# Fitting a minibinder to a cupin surface

How does a binder grip an exposed strand edge flanked by small hydrophobic residues, prolines and acidic side chains? Its backbone must find hydrogen-bond partners, while its side chains must cover greasy patches without stranding charges away from water. That is the problem posed by this cupin domain-containing protein from Actinomycetota.

Target sequence: MHALLALHEHPAGVTCEPGNRVVYELANDTAHFGGATVAGPALSWALMTGADAVDEPAGAALAAAVDLDDSQPWVMRCDRVDFPPGAIAYRHVHPGPGIRRLLFGGLTITTGGVTTAYGAGGAWFESGPEPVYAESSATEETAFVRVMLLPAEWAGRRTIRYTDPADADRPARQRARVFLEEPLR

Starting 64-residue minibinder: MAERLTPEDRRRVERLRRLTERLRRRGVKVVAAHVQRRLEDGETLLTIVVDADGEIKVGEPERR

The predicted pose of the binder on its target:
């Protein structure tokens, strides 16, 4: 399935049509799958196929093109990850692609030998299987909201896998909370 | 490992590359393309990534 995963920002609210999309309300820390009407500041992730992917409207903050394996079902998961100051997500992978958006604090991401620092409002794509190392601000609480596309066999499961088995035994200080996880239609 | 891409993998990658080029010309910030398939063992996911520079990378294989 050829598709475009796109993040849009809606500082004055949004009405979204039904579809493979997540709307996250920044003020309420809540998420909706499919169509939604929200009056306050919001983020939306949409997975667009066919003509919609080709004709995607201008204004996406970030987009990634994906070709999902049609021989298996997929889910769209929205979660939030919180880091206390100085926390490390050691080098790890996920089984699917996703777009993250930093809500507050600071997060430094290292992948492919490149290190990038994100502040509030920063957004980035992770392919999943490309390893990522993340470190939160030394002084601030940090959080991001994430939408991932996952093979449905991962529904309800933790998706993070540390590439060094020794890191899996370390205490993880980051905490994840799932808002929703829905089959792609 | 990259030499082991099938002809079908290369066609999927090229199709996504064309889509990303079209979208970028329209001003859409497309940062990557991603192709995923399950290997014949039925257990292993293989991911092929085309980065912003058009370079093909193969991600860490993931088992069920």

Every structure and verdict here comes from computation, not measurement. All mutations are in the binder.

## 1. K57→R

K57, on the binder's third strand, only grazes the target's E130. What happens with arginine there?

Predicted affinity rises. R57 lies against E130 and forms a salt bridge, probably because its longer side chain reaches the carboxylate more easily. The mutation is kept.

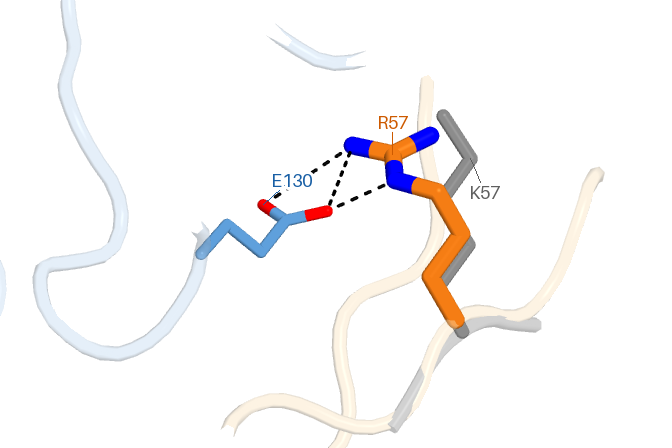
K57→R beside target E130, with the old side chain gray, the new one orange and target residues blue. Dashes in these pictures mark polar contacts in a single prediction; the text counts only contacts that most of the models share.

## 2. L16→Q

In the binder's helix, L16 rests on target A65, V66 and D67. How does polar glutamine compare?

The mutant outperforms in silico, and Q16 stays. It hydrogen-bonds to the target's H2 and V66 backbone while still touching A65 and D67. It likely satisfies polar groups that leucine could only cover.

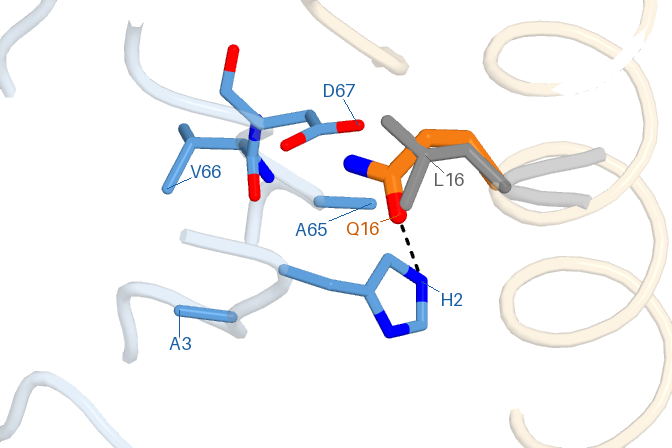
L16→Q with target H2, A3, A65, V66 and D67.

## 3. H34→E

H34, on the binder's first strand, pairs backbones with target A65 and D67 and contacts V66, P97 and S127. What does glutamate do here?

It brings a large predicted loss, so H34 remains. No reliable bound arrangement emerges, leaving no contacts to explain why.

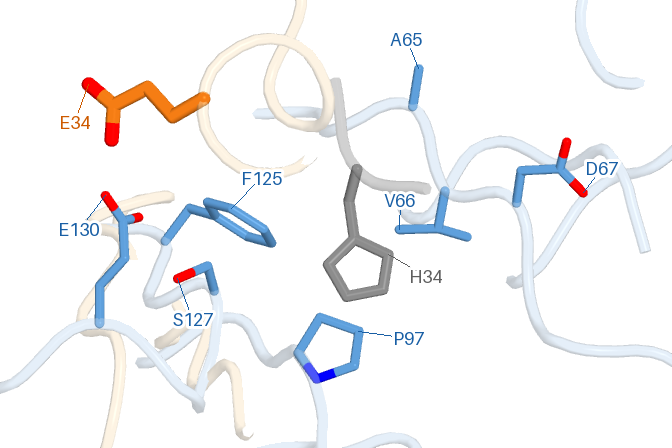
H34→E overlaid on the earlier pose, near target V66, P97 and S127.

## 4. T20→A + G59→F

The binder's helical T20 brushes target A65, and its third-strand G59 skims target P129 and E130. What follows from shrinking one and enlarging the other?

This mutant is expected to be a stronger binder, and both mutations carry forward. A20 still hardly meets A65, while F59 covers target P129, E130 and P131. An aromatic ring against prolines is a plausible cause, though neither mutation is tested alone.

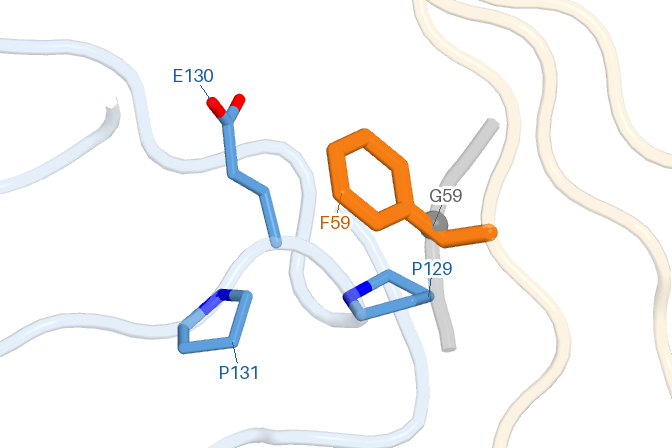
G59→F with target P129, E130 and P131.

## 5. A20→K + F59→Q

With A20 near target A65 and F59 against the target's P129–P131 loop, how do lysine and glutamine fare?

Predicted affinity falls sharply, and the binder cannot be placed with confidence. Losing the ring, crowding the helix with lysine, or both could be responsible. A20 and F59 stay.

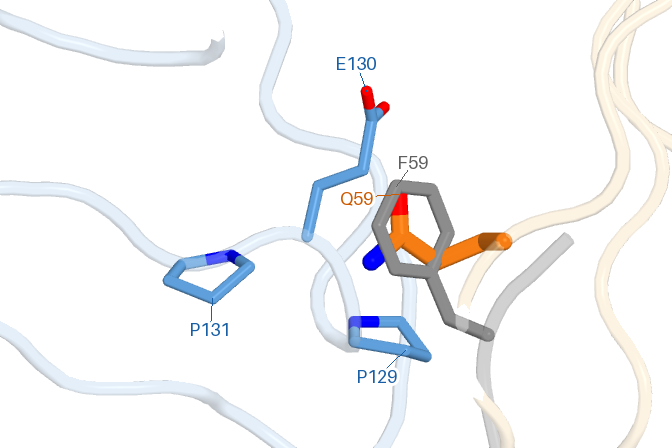
F59→Q with target P129, E130 and P131.

## 6. P61→L

The binder's loop residue P61 makes only glancing contact with target R161. What if it becomes leucine?

The mutation is predicted to be very harmful and is dropped. The modelled complex is too uncertain to read, but proline's rigidity may help position the neighboring third strand.

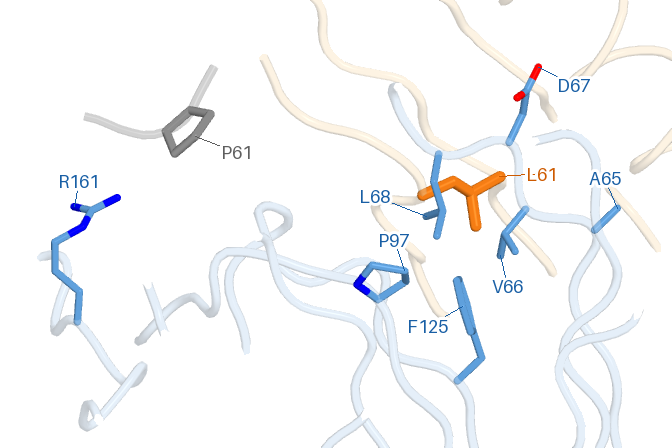
P61→L overlaid on the earlier pose, with target residues including P97, F125 and R161.

## 7. H34→R

H34 pairs with the target strand and now touches target V66, P97, F125 and S127. How does arginine compare?

It underperforms badly in silico and is discarded. R34 keeps the pairing and hydrogen-bonds to the S127 backbone, but leaves F125. Binder Q36 also loses target W74, and binder R38 its backbone hydrogen bond to target D69, suggesting a disturbance along the strand.

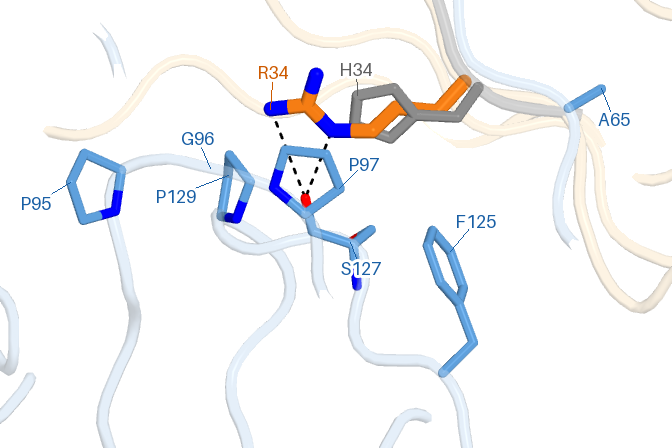
H34→R with target residues including P97, F125 and S127.

## 8. H34→E

H34 has those same contacts in the best design so far, which has acquired A20 and F59 since mutant 3. What does glutamate do in this setting?

It gives a predicted gain and is kept. E34 preserves the backbone pairing and touches target P97 and S127, but not V66 or F125. These contacts do not explain the gain. The reversal suggests that this position depends on changes elsewhere in the binder.

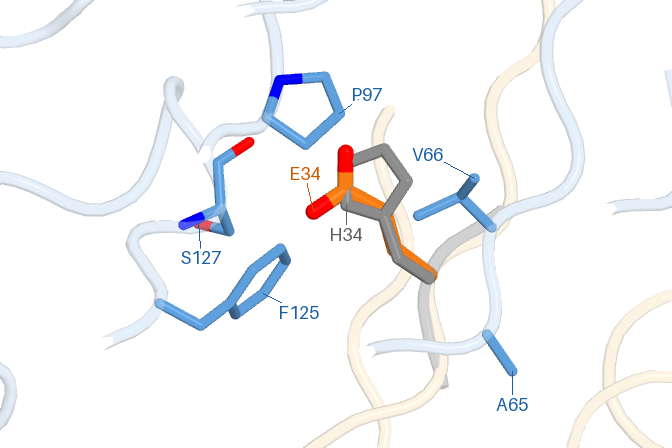
H34→E with target A65, V66, P97, F125 and S127.

## 9. L19→M + E34→W

The binder's helical L19 lightly brushes target A3, A53, V54 and A65, while E34 meets target P97 and S127. What comes of methionine and tryptophan?

Predicted affinity is essentially unchanged, and neither is adopted. M19 settles against A3, and W34 spreads onto target V66, D67, L68 and F125 and hydrogen-bonds to the S127 backbone. Extra contact may add little here, or the mutations may offset each other.

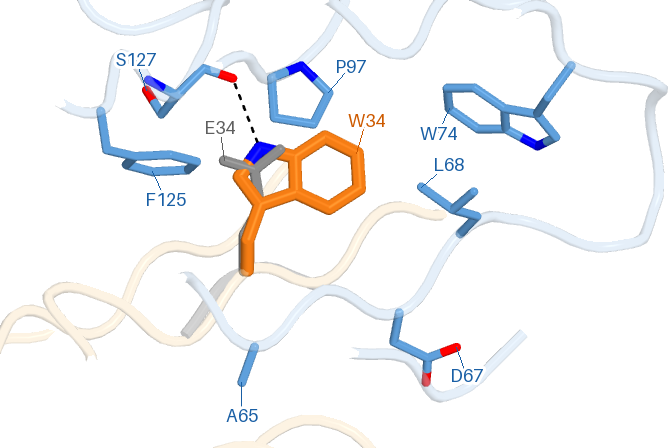
E34→W with target residues including L68, P97, F125 and S127.

## 10. P61→L

With E34 in place, binder P61 just reaches target P129 and R161. How does leucine fare now?

Again there is a large predicted loss, with no dependable binding geometry, so P61 stays. The repeat supports a role in shaping the binder's backbone.

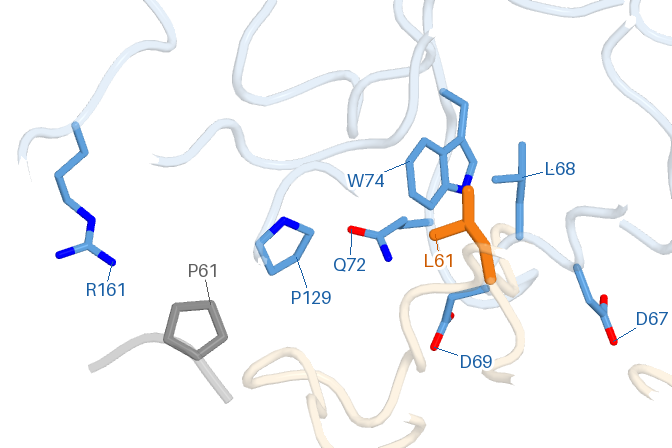
P61→L overlaid on the earlier pose, with target residues including P129 and R161.

## 11. Q36→R

On the binder's first strand, Q36 pairs backbones with target D67 and leans on W74. What does arginine change?

The mutant is expected to be a much weaker binder and is set aside. R36 keeps those contacts and adds target G96, P97 and a hydrogen bond to the S127 backbone, while binder R15 loses its hydrogen bond to target H2. Partly burying a charge may cost more than the new contacts repay.

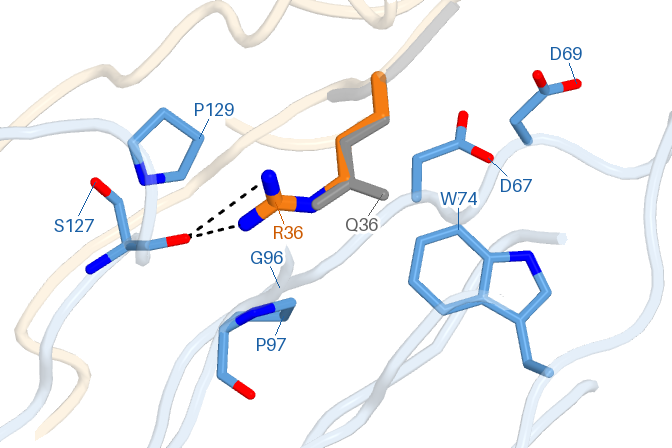
Q36→R with target residues including W74, G96, P97 and S127.

## 12. Q16→S

Q16 hydrogen-bonds to target H2 and the backbones of A3 and V66. What happens with the shorter serine?

The swap is predicted to be harmless but no improvement, so Q16 remains. S16 keeps only the bond to H2, which binder L19 now also touches. That hydrogen bond, impossible for leucine, may be what matters most here.

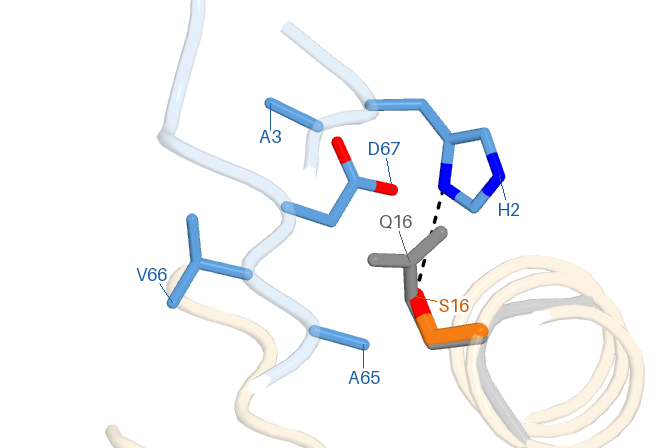
Q16→S with target H2, A3, A65, V66 and D67.

## 13. R26→P + L45→P

The binder's helical R26 hydrogen-bonds to the target's V54 backbone, and its second-strand L45 sits at the fringe of target D69, Q72, W74, P95 and P151. What do prolines do here?

Predicted affinity falls steeply, no trustworthy complex emerges, and both are dropped. Proline lacks the backbone NH that helices and sheets use, so either mutation could damage the fold.

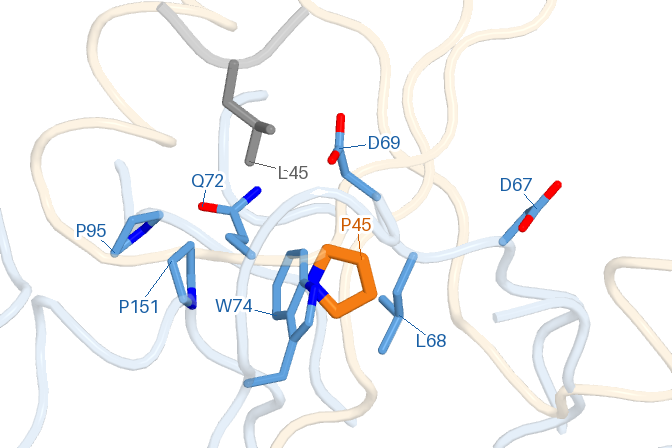
L45→P overlaid on the earlier pose, near target Q72, W74, P95 and P151.

## 14. A33→Y

A33, on the binder's first strand, scarcely contacts target A65. What is the effect of tyrosine?

It is predicted to be very harmful, so A33 stays. Y33 presses against A65, but binder Q16 loses its hydrogen bond to target A3, and binder V30 leaves target A64. Binder R38 trades its backbone hydrogen bond to target D69 for a salt bridge. The ring probably nudges the interface out of alignment.

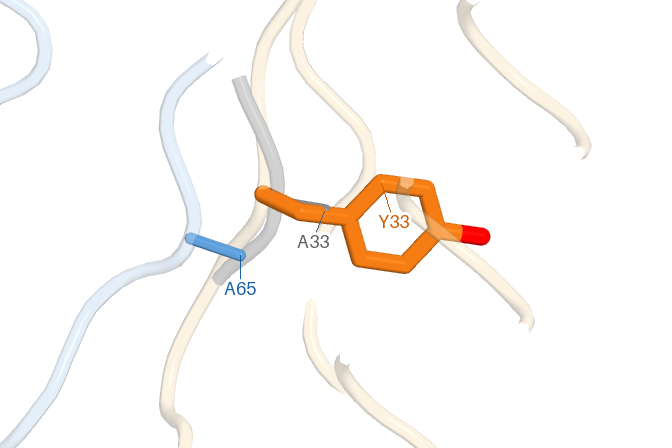
A33→Y beside target A65.

## 15. V28→I

The binder's loop residue V28 rests against target P57. Does isoleucine's extra carbon matter?

The mutant performs about equally in silico, and V28 is retained. I28 touches the same proline, suggesting that valine already covers this patch.

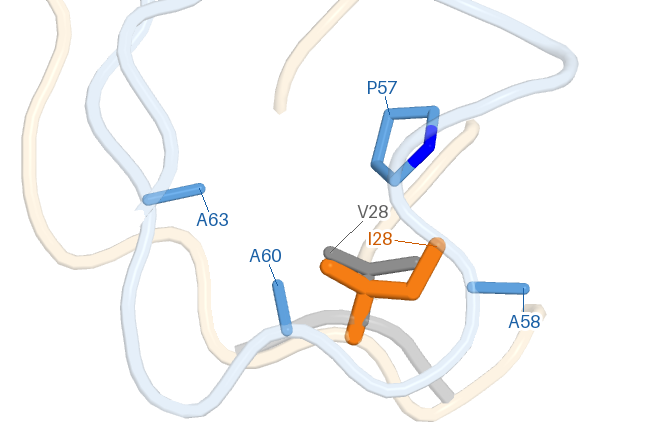
V28→I with target P57, A58, A60 and A63.

## What this target wants

The best design overall is mutant 8, carrying K57→R + L16→Q + T20→A + G59→F + H34→E. It is expected to be a much stronger binder than the start, and its interface is confidently predicted.

Final sequence: MAERLTPEDRRRVERQRRLAERLRRRGVKVVAAEVQRRLEDGETLLTIVVDADGEIRVFEPERR

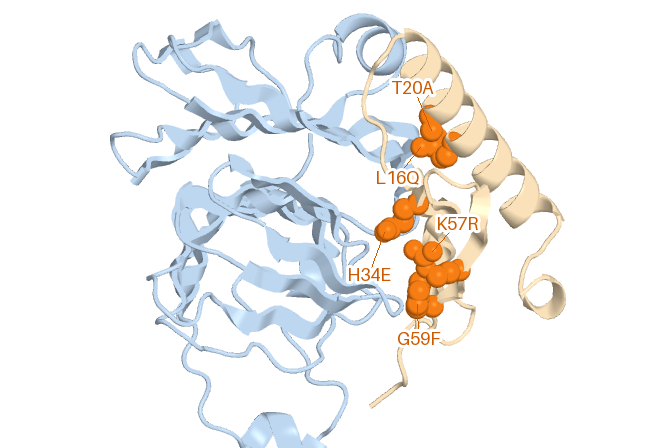
The final complex, with the target pale blue, the binder pale orange and side chains that differ from the start as orange spheres.

The predictions favor backbone pairing from binder K29, V31, A32, E34 and Q36 to target A63, A65 and D67. Around it, they favor a polar residue at binder position 16 for target H2, arginine at 57 for target E130, and probably an aromatic ring at 59 against target P129, introduced together with alanine at 20. Binder R12 and R38 supply modelled salt bridges to target D67 and E153, though neither is varied.

The predictions also favor keeping the binder's A33 small and P61 intact, and avoiding arginine at 34 or 36 and the paired prolines at 26 and 45. Glutamate at 34 is favored only once A20 and F59 are present, so that choice depends on the rest of the design.